Interviewer: The target is a cellulose binding domain-containing protein from Micromonosporaceae: MVDQWAGLSPAAGCTASYRVPGQWQGGFQGEVTVRDSGTAPVSGWSVRFAFADGQRISQPWNARLTQSGAEVTAGSTGWNGALTPGARAAFGFLASTSGGTTTGPVSCTAT

The starting design is an 84-residue minibinder: MKVTIKYDPDERKFYFKKSSDSEWKEMERDDDSGTARARLGNGDIMIIAFPGKNEINAVVIYKNKPYYGSSVDNEVEFDLPDDD

A model of the two together, with the target as the first chain:
């Protein structure tokens, strides 16, 4: 039983937030900010989300990023994965779109 | 048209200029990410610059087209096409 996990132990964890700081006809810049949301350091992170509107990433940076169909997985590099609680890293990309710039829920897994 | 971005590693700041300008202008930096941004013209050109491990990177969105460049020497230059 893990009824005591709420509020008792340090948890390594991360959150990710997504925004679109730039947009033009047929394309946009996505940016994801990763934050150590726990009480313990993380050594790396992995972000996953799905595009809803046929977006295709053409140029990622600051992440080891892959896209398979609508699914995007972006992992930390060897230089931006270590975070202390409250610290942040960011990665970005250029993408094409035929419609919107939104994603489904953005998840982060600490490693 | 030429746009040049430079990075000062001591200040951790990005600057840009067009070839027609006489002086460098500081880009606005997001302290959390280290990413810097600028707009010039009447917003017709957007510049995004960010540091990597051993290089700097920049994207210039010009006439709705993105141009990506990187440099290990703290300076990136873009030679942007003109439709006219």
């Amino acid at each position: 039983m893990v009824d005591q996990w709420a509020g008792l132990s340090p948890a390594a964890g991360c959150t990710a937030s997504y925004r679109v700081p730039g947009q033009w006809q047929g394309g946009f810049q996505g940016e994801v900010t990763v934050r150590d949301s726990g009480t313990a350091p993380v050594s790396g992170w992995s972000v996953r989300f799905a595009f809803a509107d046929g977006q295709r990433i053409s140029q990622p940076w600051n992440a080891r990023l892959t896209q398979s169909g609508a699914e995007v997985t972006a992992g930390s590099t060897g230089w931006n994965g270590a975070l202390t609680p409250g610290a942040r890293a960011a990665f970005g990309f250029l993408a094409s779109t035929s419609g919107g710039t939104t994603t489904g829920p953005v998840s982060c897994t600490a490693t | 048209m030429k746009v040049t971005i430079k990075y000062d590693p001591d200040e951790r700041k990005f600057y840009f200029k067009k070839s027609s300008d006489s002086e460098w202008k500081e880009m606005e930096r997001d302290d959390d990410s280290g990413t810097a941004r600028a707009r010039l013209g009447n917003g017709d050109i957007m510049i995004i610059a960010f540091p990597g491990k051993n290089e700097i990177n920049a994207v210039v969105i010009y006439k709705n087209k993105p141009y990506y460049g990187s440099s290990v020497d703290n300076e990136v230059e873009f030679d942007l096409p003109d439709d006219d």

Where do they meet?

Designer: Mostly on the target's strands. Binder strands and loops cover its Trp24, Trp61, Trp79 and Leu94, beside a charged patch formed by its Arg19, Glu31 and Arg88. These binders exist only as models, so all structures and outcomes are computed, not measured. Each step mutates the template, meaning the best design so far.

Interviewer: What does G52I/N64M/Y68L do?

Designer: In the binder's loops, Gly52 grazes target Asn62 and Trp79, and Asn64 rests on target Trp24. On strand 6, Tyr68 meets target Gln59. The combination ranks worse. It has no reliable modelled placement, and no single mutation can be blamed.

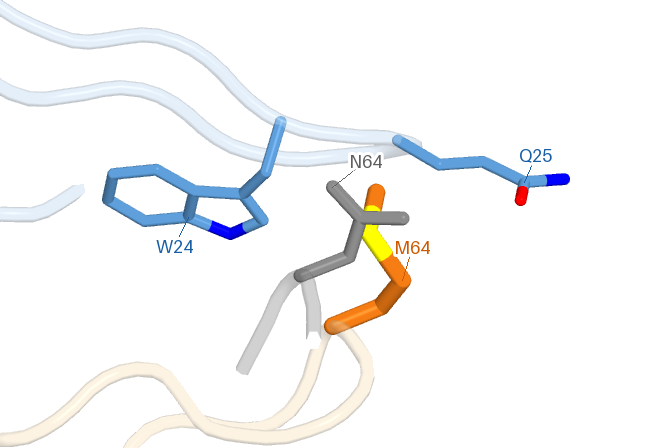
N64M beside target Trp24 and Gln25, with the old side chain gray, the new one orange and target residues blue. These views use one predicted model apiece and draw its polar contacts as dashes; a bond that most other predictions lack is treated as absent in the text.

Interviewer: And A36I, on strand 3?

Designer: Binder Ala36 has no consistent target contact. The mutation is predicted to be deleterious, leaving the binder's placement uncertain. The contacts don't explain why.

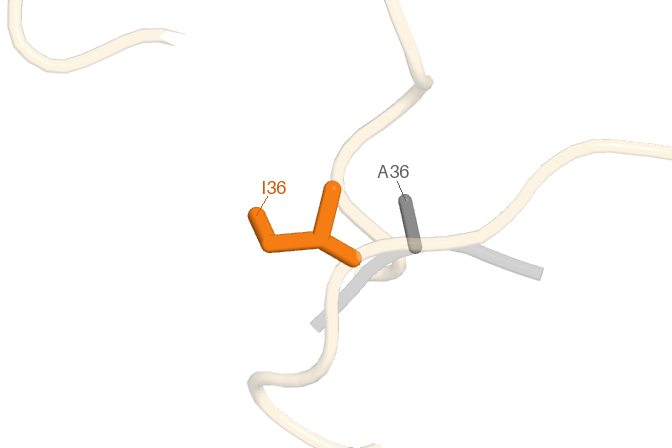
A36I, with no target residue near enough to draw.

Interviewer: What about K53W?

Designer: Binder Lys53 lies in a loop against target Trp79. The swap is predicted to be neutral. Tryptophan keeps that contact, apparently gaining nothing from pairing two aromatics.

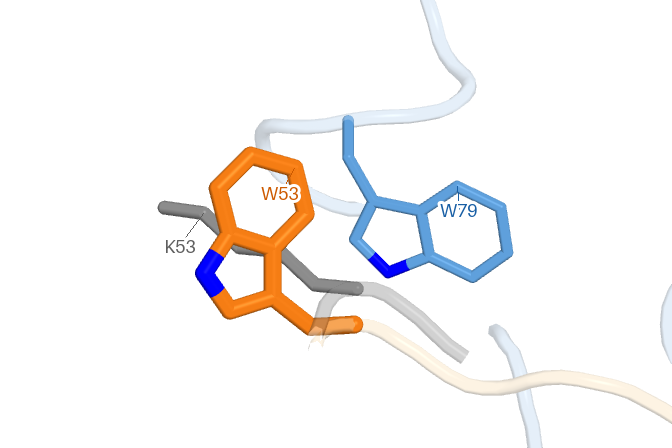
K53W beside target Trp79.

Interviewer: How does P51D fare?

Designer: Pro51, on binder strand 4, brushes target Asn62 and Trp79. The variant ranks about the same, so the starting design remains the template. Aspartate only skims Asn62, and binder Asp32 stops packing against target Arg88.

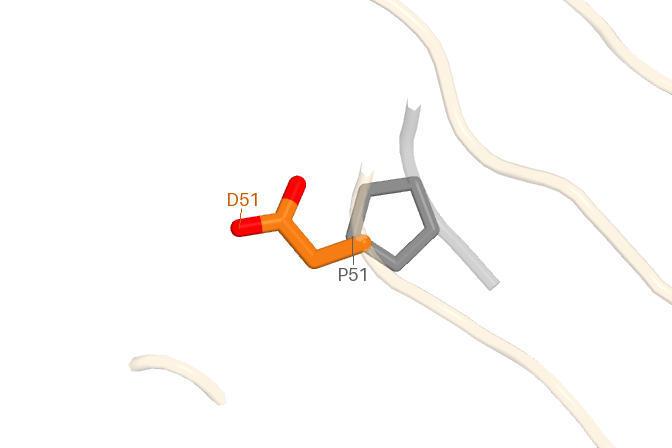
P51D, with no target residue within drawing distance.

Interviewer: And next door, F50Q?

Designer: Binder Phe50 sits against target Trp61. Predicted binding is far stronger, and this becomes the template. Glutamine hydrogen-bonds to Trp61, binder Asn57 and Tyr68 settle against the same ring, and binder Ile48 reaches target Pro21. Tryptophan has a hydrogen-bond donor as well as a hydrophobic face, and a slimmer, polar partner probably lets neighbours close around it.

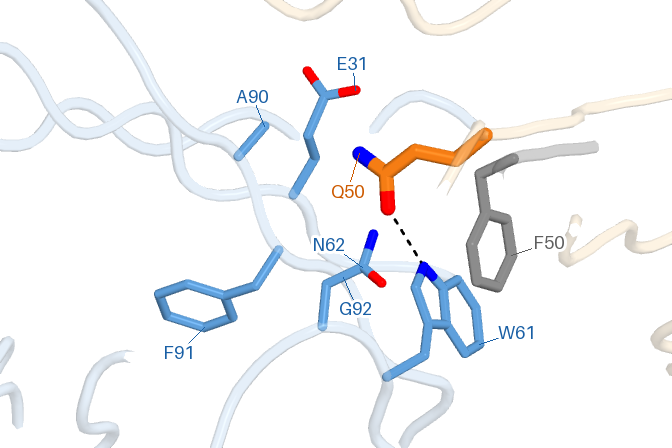
F50Q among target Glu31, Trp61, Asn62 and Ala90.

Interviewer: What happens with I48V, on the same strand?

Designer: Binder Ile48 touches target Pro21 and Gln29. Valine ranks far worse, with no dependable binding arrangement. It may give up packing while offering nothing in exchange.

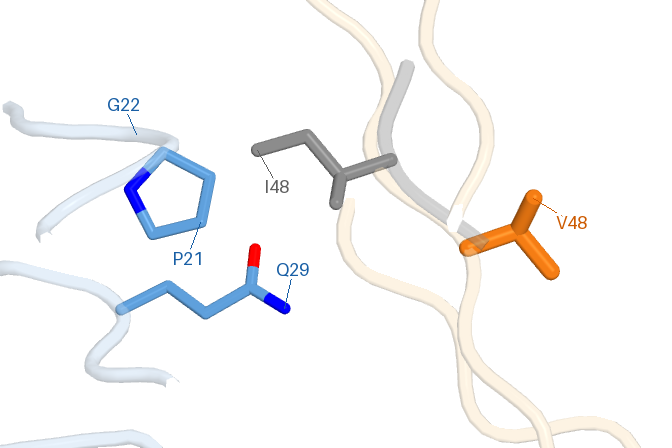
I48V laid onto the earlier design's pose, near target Pro21, Gly22 and Gln29.

Interviewer: And I48T?

Designer: Starting from the same isoleucine contacts, this is predicted to be beneficial and is kept. Threonine only grazes target Gln29 and Glu31, but binder Arg37 regains a salt bridge to Glu31 and binder Val59 meets Gln29. Since threonine and valine are similar in size, the hydroxyl probably makes the difference among these polar neighbours.

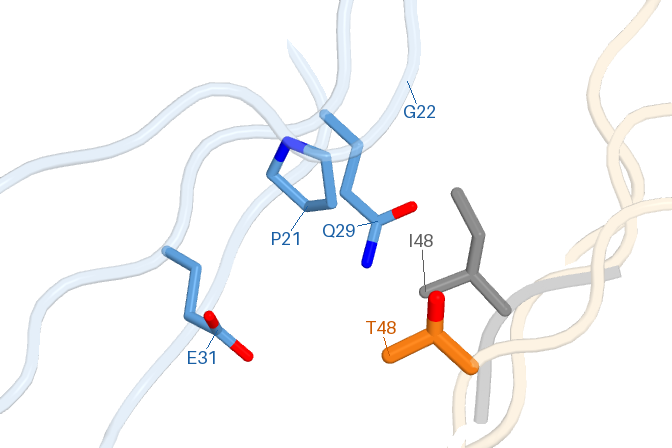
I48T near target Pro21, Gly22, Gln29 and Glu31.

Interviewer: What comes of Q50L/K65R/Y68M?

Designer: Binder Gln50 now hydrogen-bonds to target Trp61 and Asn62. On strand 6, Lys65 skims target Trp24, and Tyr68 covers target Gln59 and Trp61. The modelled interface deteriorates. Leucine touches target Ala90 instead, while arginine and methionine keep the old contacts. Binder Asp32 gains a backbone hydrogen bond to target Arg88, and binder Thr35 meets target Glu31. Losing glutamine's bonds is a plausible cause, though this step doesn't isolate it.

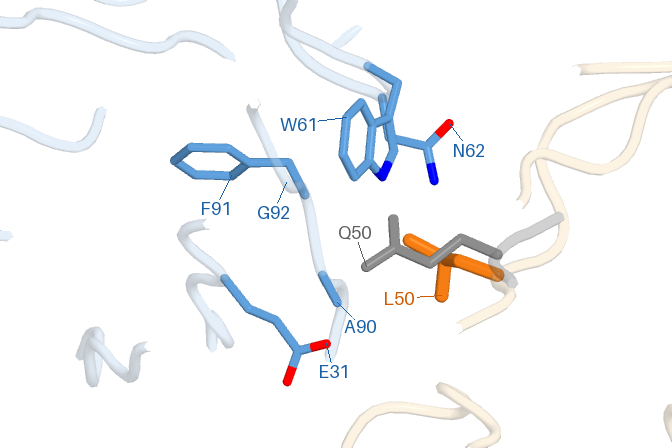
Q50L among target Trp61, Asn62 and Ala90.

Interviewer: How about R37I, on strand 3?

Designer: Binder Arg37 pairs with target Glu31 but sits near the similarly charged target Arg19. The mutation is expected to help and joins the template. Isoleucine makes no lasting contact, but binder Asp31 and Asp32 form backbone hydrogen bonds to target Arg88, with Asp32 losing its packing there. Binder Ser33 also bonds to target Glu31. Removing bulk and repulsion may let that loop settle.

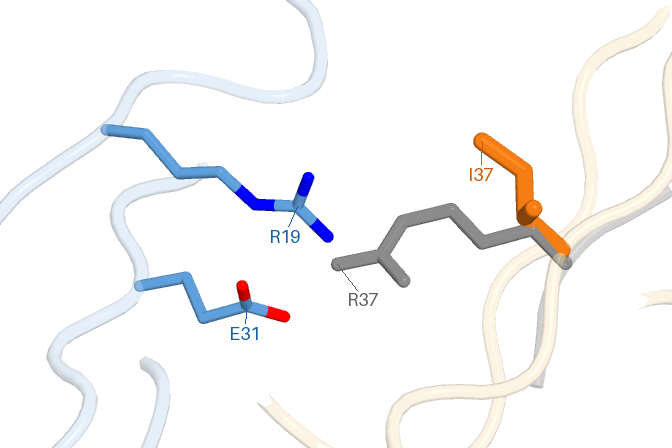
R37I near target Arg19 and Glu31.

Interviewer: What does Y68V do?

Designer: Binder Tyr68 lies across target Gln59 and Trp61. Predicted binding is weaker. Valine touches target Gln59 and Leu94 but misses Trp61, probably because it is too short.

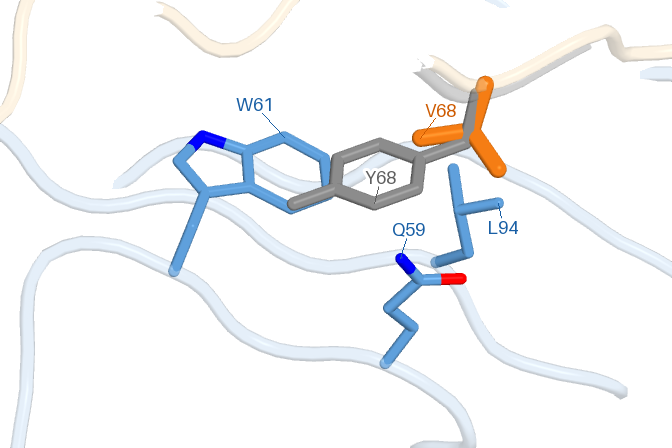
Y68V beside target Gln59, Trp61 and Leu94.

Interviewer: And K53R?

Designer: Binder Lys53 still leans on target Trp79. The ranking is essentially unchanged, which seems reasonable because arginine preserves both charge and contact.

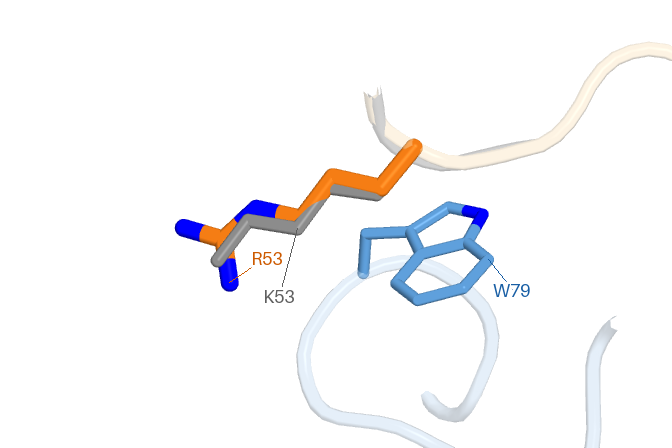
K53R beside target Trp79.

Interviewer: What about P66I, on strand 6?

Designer: Binder Pro66 rests on target Trp24. The change is predicted to be neutral. Isoleucine keeps Trp24, and both it and binder Tyr68 reach target Leu94. Binder Asp31 loses its backbone bond to target Arg88, perhaps offsetting that gain.

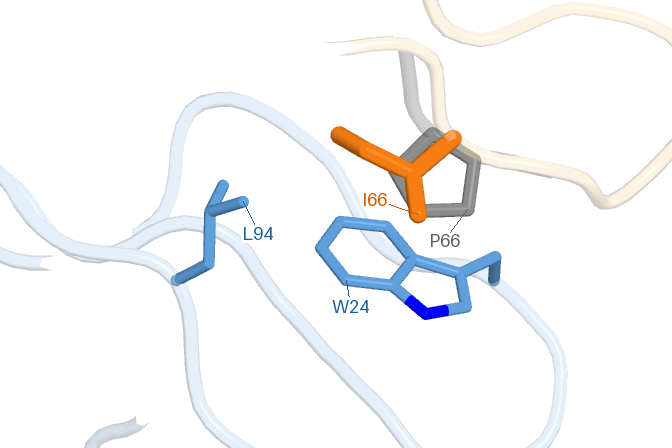
P66I beside target Trp24 and Leu94.

Interviewer: How does N57L fare, on strand 5?

Designer: Binder Asn57 flanks target Trp61. Leucine ranks about level and touches the same ring, suggesting the amide is dispensable.

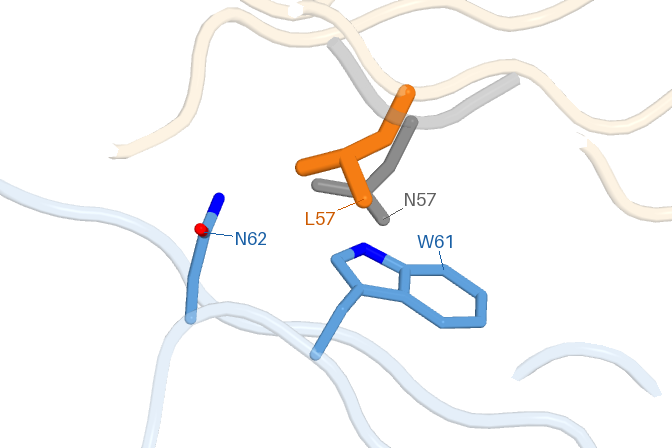
N57L near target Trp61 and Asn62.

Interviewer: And K65F?

Designer: Binder Lys65 hardly reaches target Trp24. This is expected neither to help nor to hurt. Phenylalanine stays just as peripheral, so its ring probably adds little, and binder Asp31 loses its backbone bond to target Arg88.

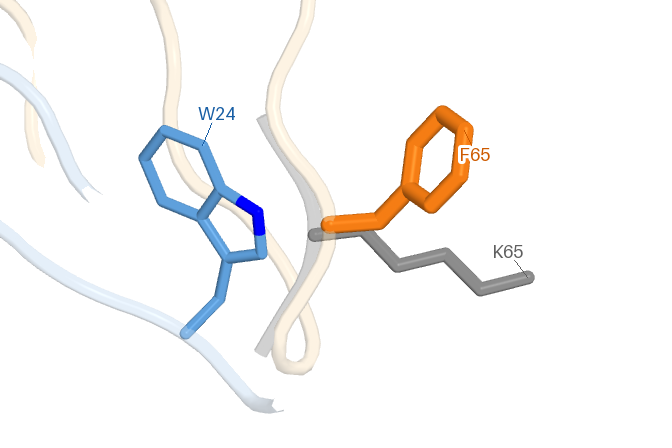
K65F near target Trp24.

Interviewer: What happens with N64Q?

Designer: Binder Asn64 nestles against target Trp24 and Gln25, hydrogen-bonding to the latter's backbone. The mutation is predicted to be neutral, leaving the template at F50Q/I48T/R37I. The longer glutamine only brushes both residues, and the contacts don't explain why that loss is tolerated.

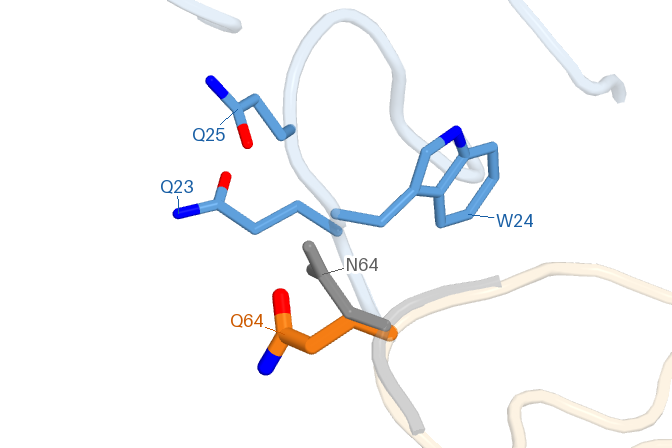
N64Q near target Gln23, Trp24 and Gln25.

Interviewer: And P51I/K53E?

Designer: Binder Pro51 now makes a backbone hydrogen bond to target Asn62, while Lys53 touches target Trp79. The pair ranks better and is carried forward. Both contacts persist, so they offer no explanation. Backbone freedom or charge might matter, but neither mutation can take the credit alone.

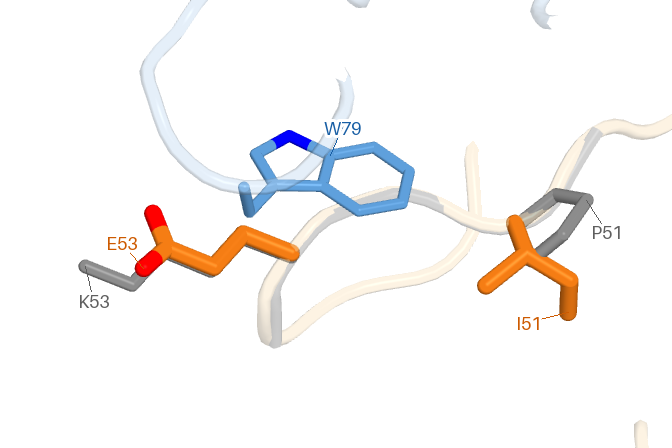
P51I/K53E with target Trp79.

Interviewer: What does M46R do, on strand 4?

Designer: Binder Met46 lies against target Pro21. Predicted binding is about the same, so methionine stays. Arginine merely skims target Gly22, suggesting the Pro21 contact contributes little, and binder Asn64 stops packing against target Gln25.

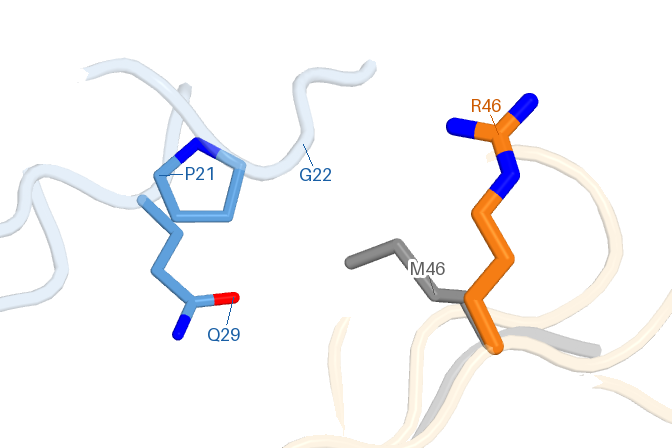
M46R near target Pro21, Gly22 and Gln29.

Interviewer: How about D30E/I51K/P66K?

Designer: In its binder loop, Asp30 forms a salt bridge with target Arg19 but lies near the negative target Glu31. Ile51 bonds through its backbone to target Asn62, and Pro66 touches target Trp24 and Leu94. The modelled interface improves, giving a new template. Glu30 has no stable contact, Lys51 keeps the backbone bond, and Lys66 retains only Trp24.

The loop also rearranges its contacts. Binder Asp31 forms a salt bridge with target Arg88, Ser33 meets target Ala89, and Thr35 makes a backbone bond to target Glu31. Hydrogen bonds from binder Asp32, Ser33 and Gln50 to target Arg88, Glu31 and Asn62, respectively, disappear. Relieved repulsion may contribute, but the mutations' effects can't be separated.

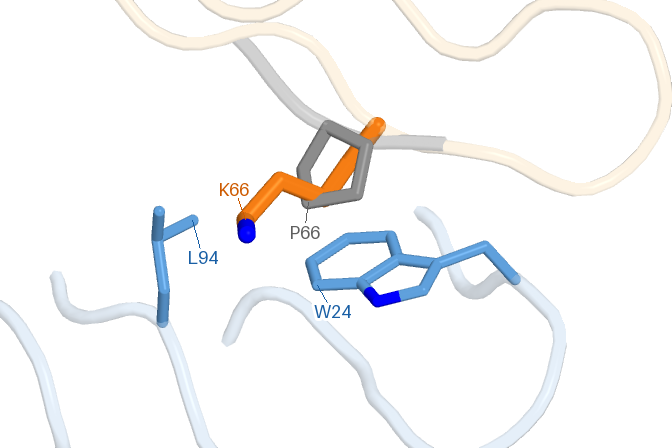
P66K beside target Trp24 and Leu94.

Interviewer: And Q50F?

Designer: Binder Gln50 lies against target Trp61, hydrogen-bonding to it and to the backbone of target Ala90. Restoring phenylalanine ranks far worse. It still touches Trp61 but makes neither bond, and binder Asn57 and Tyr68 lose that ring. This mirrors F50Q and supports the idea that glutamine organizes the patch.

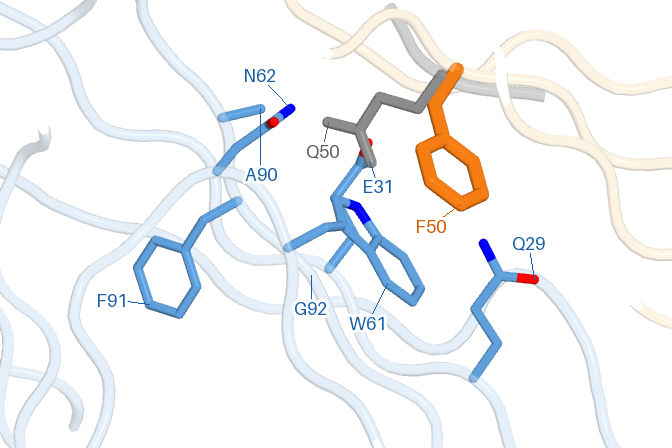
Q50F among target Gln29, Trp61, Asn62 and Ala90.

Interviewer: Which design comes out best overall?

Designer: The one carrying D30E/R37I/I48T/F50Q/P51K/K53E/P66K. It ranks far better than the start, with a confidently predicted interface: MKVTIKYDPDERKFYFKKSSDSEWKEMEREDDSGTAIARLGNGDIMITAQKGENEINAVVIYKNKKYYGSSVDNEVEFDLPDDD

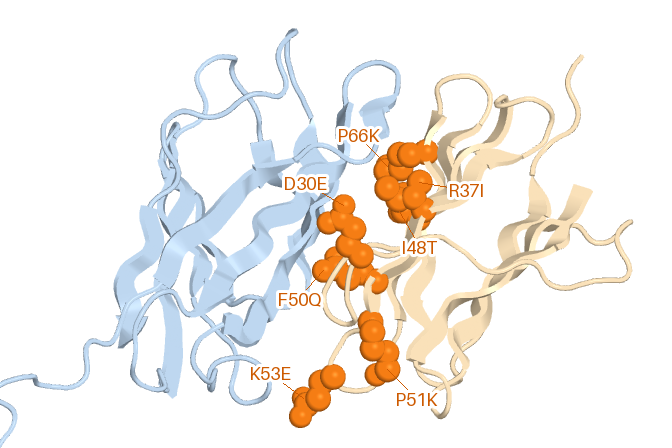
The final complex, with the target pale blue, the binder pale orange and side chains that differ from the start as orange spheres.

Interviewer: So what does this target want from a binder?

Designer: Above all, the predictions favor glutamine at binder position 50, bonding to target Trp61 and the Ala90 backbone. Around Trp61 they favor a far-reaching side chain such as tyrosine at 68, and accept asparagine or leucine at 57. At 48 they prefer threonine, which ends up hydrogen-bonded to target Gln29.

By the charged patch, they favor isoleucine over arginine at 37, with binder Asp31 and Thr35 engaging target Arg88 and Glu31. Binder Ile61, Asn64 and Lys66 cover target Trp24. Positions 46, 51, 53 and 64 to 66 tolerate the single mutations tried.

The predictions argue against phenylalanine and possibly leucine at 50, valine at 48 or 68, and isoleucine at 36. Despite the exposed tryptophans, they favor well-placed polar groups amid the existing packing over extra hydrophobic bulk.